Substitutions in a minibinder against a Thiolapillus LYR motif-containing protein

The target is a LYR motif-containing protein from Thiolapillus sp., possibly a single domain of it. Its binding site is mostly helical, with hydrophobic side chains flanked by lysines and by an acidic stretch in and beside a loop.

Target sequence: DAIEHIFWRCEHVKRFWEQLQTVVNNACANGLFVNLNESIVLFGHDCSFKSDDTFDLIILLAKFFIYKCKVKKNIPQFHLFRNYLKTAFEAYKYIAIINMSYDKFTKEWQFYKTLMES

Starting binder, 80 residues: MKEEIKQLIEMMKLDTKQNKKYIKIISSSSSESKRLKKRIRRNMKLIKRMLIFLEFLVAEGGGDPDFEKEVEEVKRMLDE

Binder helix 1 lies against target Ile3, Phe7 and the stretch from Lys63 to Val71. Helix 2 runs from target Phe43 and the adjoining loop, past Asp53, Asp56 and Leu60, to the surface around Tyr92. All structures and binding changes come from computational prediction, with no laboratory measurement. Each variant makes substitutions in the working design, the best binder so far, and is compared with it.

1. L8Q+I52E ranks about the same and is not kept. Binder Gln8 retains the leucine's contact with target Phe64 and adds a hydrogen bond to Tyr84, while binder Glu52 gives up the isoleucine's contacts with target Tyr92 and Ile95. The effects may cancel, or both may be small.

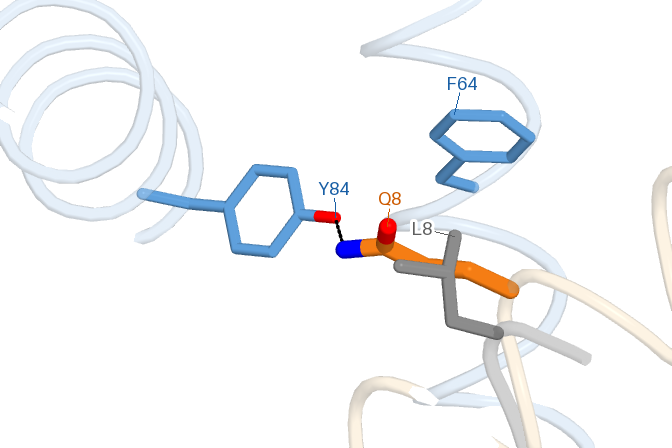
L8Q beside target Phe64 and Tyr84, with the old side chain gray, the new one orange and target residues blue. In every panel, a dashed line is a polar contact in that particular model; the text goes by what most predictions agree on, which may be fewer bonds.

2. N19S+Y22K+R42L+L46I leaves predicted binding essentially unchanged, so the starting design stays. The binder loses the salt bridges from its Arg42 to target Asp53 and Asp56, and the hydrogen bond from its Tyr22 to target Glu4. Binder Ile46 newly reaches target Leu57 and Leu60, and this hydrophobic contact may compensate.

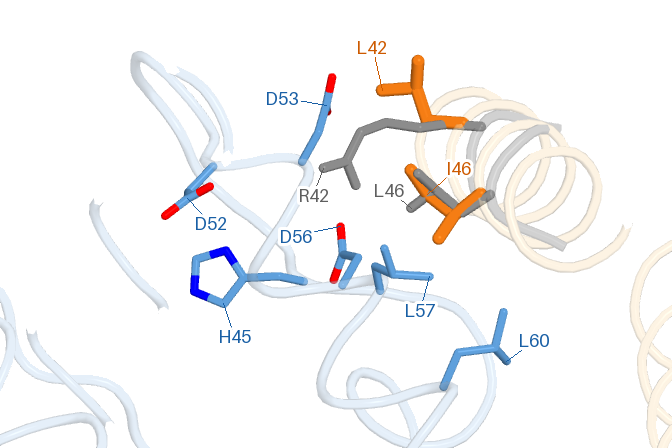
L46I and R42L with target Asp53, Asp56, Leu57 and Leu60.

3. E4D+D15F+L36M+I47F is predicted to bind better and becomes the working design. Binder position 15 trades a salt bridge with target Lys63 for an aromatic ring against Ile3, Phe7 and Lys63, a plausible fit for that largely nonpolar patch. Binder Asp4 gains a salt bridge to target Lys68. On helix 2, Phe47 keeps the contact with target Leu60, while binder Met36 only grazes target Phe43. No single substitution can be credited.

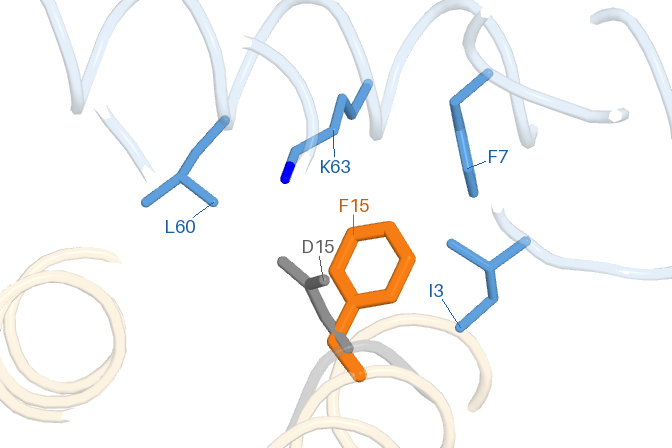
D15F among target Ile3, Phe7, Leu60 and Lys63.

4. Q7S+R39N+L46R+F56Y ranks worse and is dropped. Binder Arg39 hydrogen-bonds to target Ser39 and the backbone of Gly44, and the shorter asparagine does not. Binder Ser7 largely withdraws from target Lys68 and Val71. The new binder Arg46 pairs with target Asp56, but binder Arg42 loses its salt bridges. Any of these could contribute, while binder Tyr56 keeps the phenylalanine's partners.

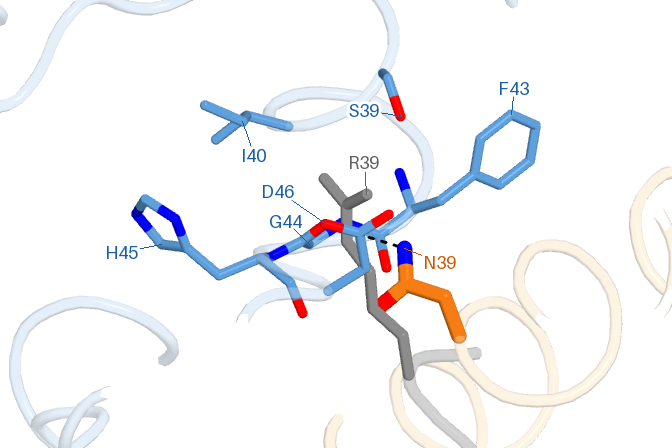
R39N with target Ser39, Phe43, Gly44 and Asp46.

5. Q7L+R35S gives a predicted gain and is carried forward. Binder Leu7 rests against target Lys68 and Val71, as the glutamine does, and binder position 35 has no lasting target contact before or after. Leucine may better suit the valine and the aliphatic stem of the lysine, but the contacts alone do not explain the gain.

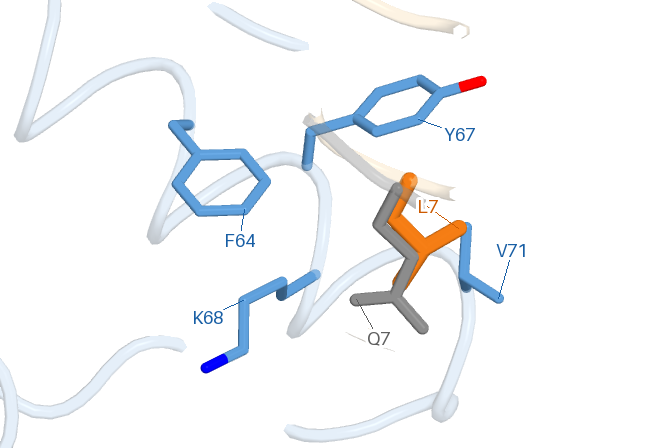
Q7L near target Phe64, Tyr67, Lys68 and Val71.

6. R39M+R49E is predicted to bind far more weakly and is discarded. Binder Met39 touches target Phe43 and Asp46 but cannot replace the arginine's hydrogen bonds. Binder Glu49 keeps a backbone hydrogen bond with target Tyr92, yet loses the contact with Leu57 and the salt bridge to Glu108. Both substitutions remove positive charge near acidic target residues, a likely cost that cannot be divided between them.

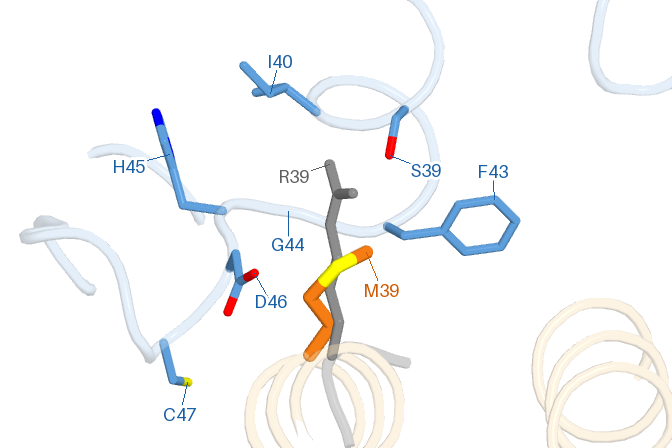
R39M with target Ser39, Phe43, Gly44, His45 and Asp46.

7. E10H+F15P brings a large predicted loss, and the working design stands. Binder His10 preserves the glutamate's hydrogen bond to target Tyr67, whereas binder Pro15 loses the ring's contacts with target Phe7 and Lys63. Proline also lacks the amide hydrogen needed within a helix, making it the likelier cause, although it is not tested alone.

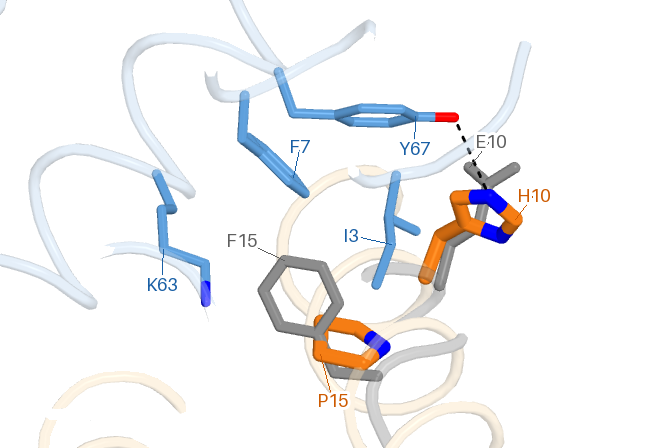
E10H and F15P with target Ile3, Phe7, Lys63 and Tyr67.

8. R39S+I52F ranks worse and is set aside. Binder Ser39 hydrogen-bonds to the backbone of target His45, but the arginine's wider network with target Ser39, Gly44 and Asp46 is gone. Binder Phe52 keeps target Ile95 and loses Tyr92. As in variants 4 and 6, the result is consistent with the loop preferring a long, positively charged hydrogen-bond donor.

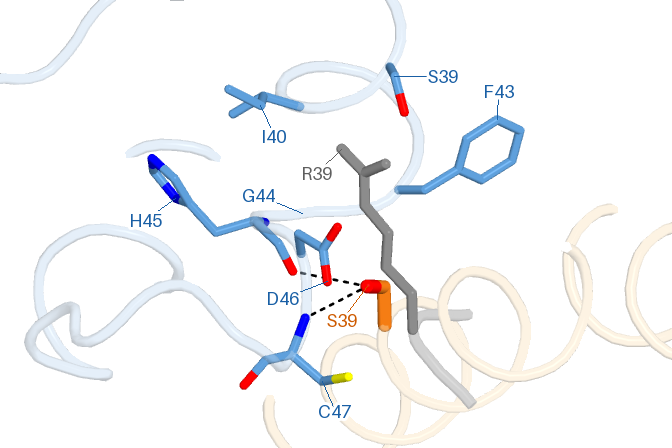
R39S with target Ser39, Gly44, His45 and Asp46.

9. With L8Y+F47D, the binder is predicted to bind worse, and neither substitution is kept. Binder Tyr8 stays on target Phe64 and extends to Tyr84, but binder Asp47 scarcely reaches target Leu60, which the phenylalanine lies against. A carboxylate is costly to desolvate on a hydrophobic surface, which probably outweighs the added contact.

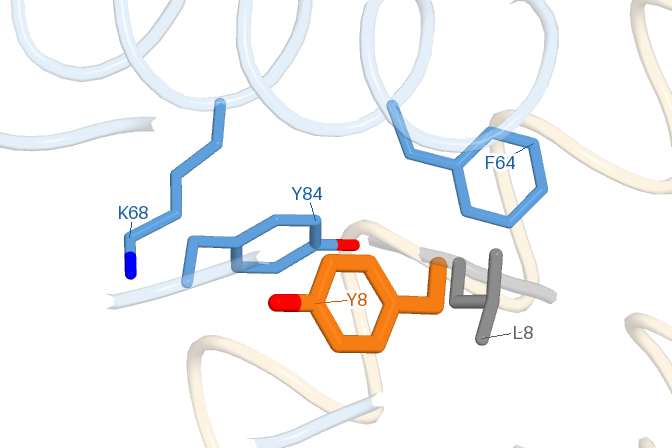
L8Y with target Phe64, Lys68 and Tyr84.

10. E3Y+F56W ranks level with the working design and is not adopted. Binder Tyr3 meets target Tyr84 and Thr87, hydrogen-bonding to the backbone of the former, and binder Trp56 adds target Ile95 to Ala91 and Tyr94. Meanwhile the salt bridge from binder Asp4 to target Lys68 disappears. Extra contact at these outer positions brings no net predicted benefit.

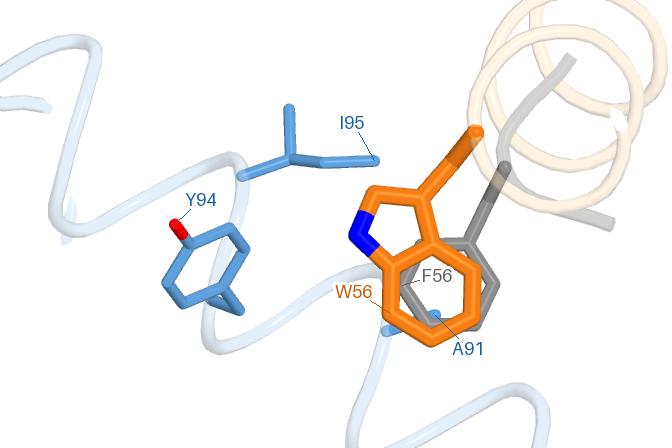
F56W with target Ala91, Tyr94 and Ile95.

11. I40M+F53Y makes no appreciable difference to the ranking and is not retained. Binder Met40 settles more closely against target Phe43, while binder Asn43 loses that contact. Binder Tyr53 loses target Tyr84 but still sits among Leu61, Ala88, Ala91 and Tyr92, suggesting that this surface accepts either ring.

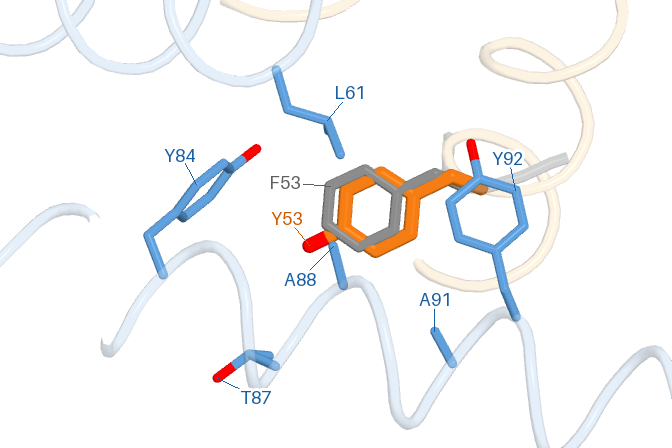
F53Y among target Leu61, Tyr84, Ala88, Ala91 and Tyr92.

12. M50L+I52E is predicted to bind more tightly and becomes the working design. Binder Leu50 keeps target Leu61 but not Leu57 or Leu60, and binder Glu52 keeps target Ile95 but not Tyr92. These reduced contacts do not explain the gain. Elsewhere, binder Lys38 reaches target Cys47 and binder Arg42 hydrogen-bonds to the backbone of target His45, so helix 2 may sit more favorably. I52E also occurs in the neutral variant 1, but that variant isolates neither substitution.

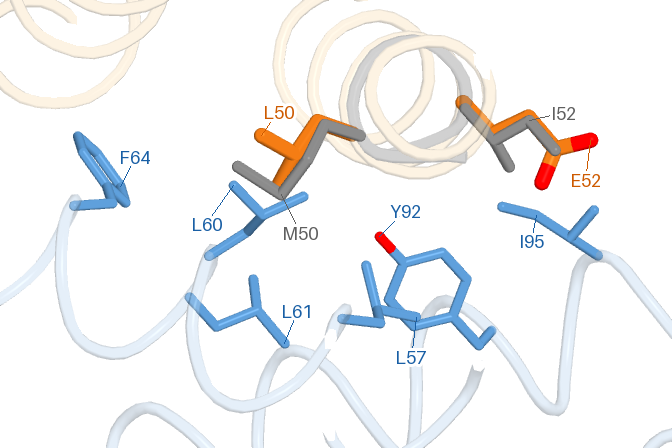
M50L and I52E with target Leu57, Leu60, Leu61, Tyr92 and Ile95.

13. N19F+F53L produces a predicted loss and is dropped. Binder Phe19 gains contact with target Phe43, but binder Leu53 holds only target Tyr92, losing Leu61, Ala88 and Ala91. Since tyrosine is tolerated there in variant 11, the position probably needs the breadth of an aromatic ring.

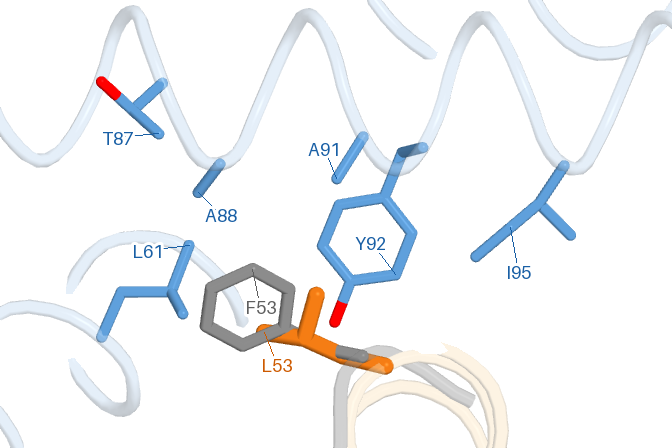
F53L among target Leu61, Ala88, Ala91 and Tyr92.

14. After K34Q+R42K, predicted binding is about the same, and the working design is unchanged. Binder position 34 makes no stable target contact in either form. Binder Lys42 keeps target Cys47 and the salt bridge to Asp53, but loses the bonds to Asp56 and the His45 backbone. Together with variant 2, this suggests that binder Arg42 is replaceable despite its many partners.

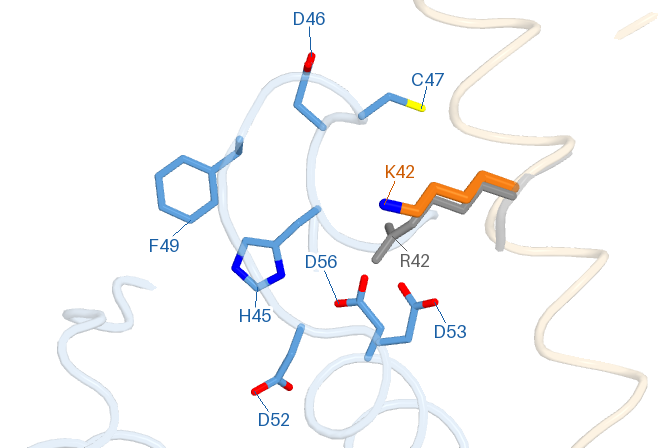
R42K with target His45, Cys47, Asp53 and Asp56.

15. L7F+L14A ranks worse and is not carried forward. Binder Phe7 adds target Phe64 and Lys72 to the leucine's partners, while binder Ala14 no longer reaches target Ile3. The loop contacts gained in variant 12 also vanish. The cost could come from uncovering target Ile3, from the bulkier ring shifting the binder, or from both.

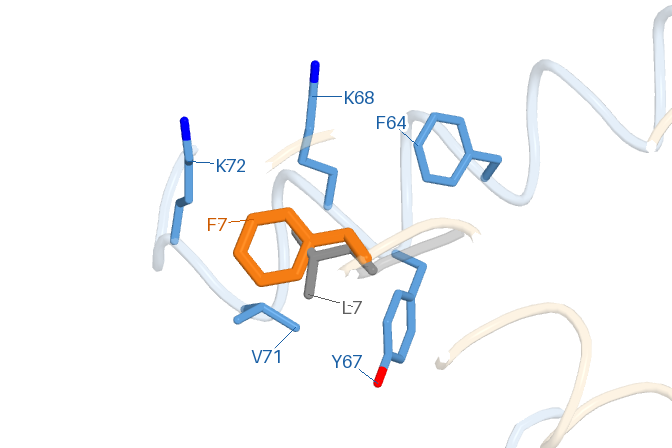
L7F with target Phe64, Tyr67, Lys68, Val71 and Lys72.

16. Y22N+F47D is predicted to bind more weakly and is discarded. Binder Asn22 loses the tyrosine's hydrogen bond to target Glu4 and most of its contact with Phe43. Binder Asp47 again only brushes target Leu60. The recurrence of F47D in a lower-ranking variant points to that substitution, though Y22N may contribute.

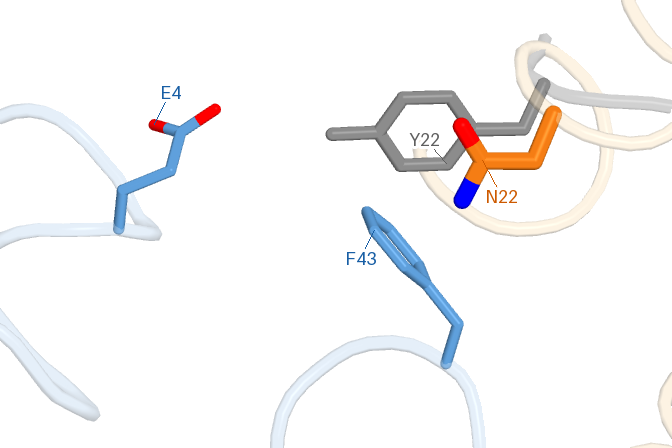
Y22N with target Glu4 and Phe43.

The best design overall is variant 12, which carries E4D+Q7L+D15F+R35S+L36M+I47F+M50L+I52E. It ranks far better than the starting binder, and its interface is predicted with confidence.

Final binder: MKEDIKLLIEMMKLFTKQNKKYIKIISSSSSESKSMKKRIRRNMKLFKRLLEFLEFLVAEGGGDPDFEKEVEEVKRMLDE

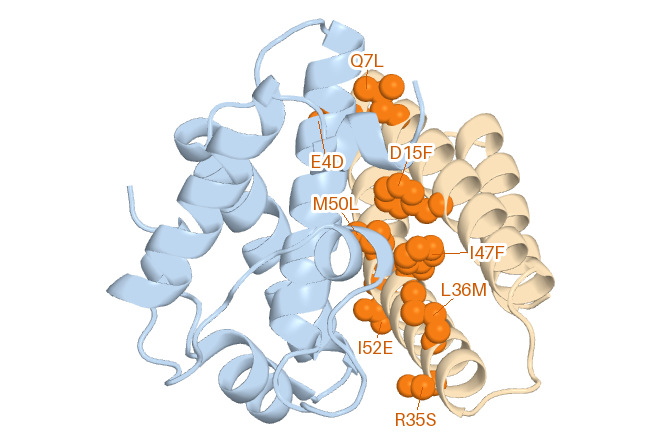
The final complex, with the target pale blue, the binder pale orange and side chains that differ from the start as orange spheres.

The predictions favor a binder with nonpolar side chains along both helices and polar anchors beside them, although each position's role is inferred from grouped substitutions. On helix 1, they favor Leu7 against target Lys68 and Val71, binder Leu14 against target Ile3, and an aromatic binder residue 15 against target Phe7 and Lys63. Binder Leu8 and Met11 cover target Phe64. On helix 2, they favor hydrophobic residues at 47 and 50 over target Leu60 and Leu61, and an aromatic ring at binder position 53 between target Leu61 and Tyr92. The apparent polar anchors are binder Arg39, bonded to target Ser39 and Gly44, and binder Arg49, paired with target Glu108. Binder positions 42 and 56 appear more permissive. The predictions disfavor replacing binder Arg39, placing acidic residues at binder positions 47 or 49, shrinking its residues 14 or 53, and putting proline within helix 1.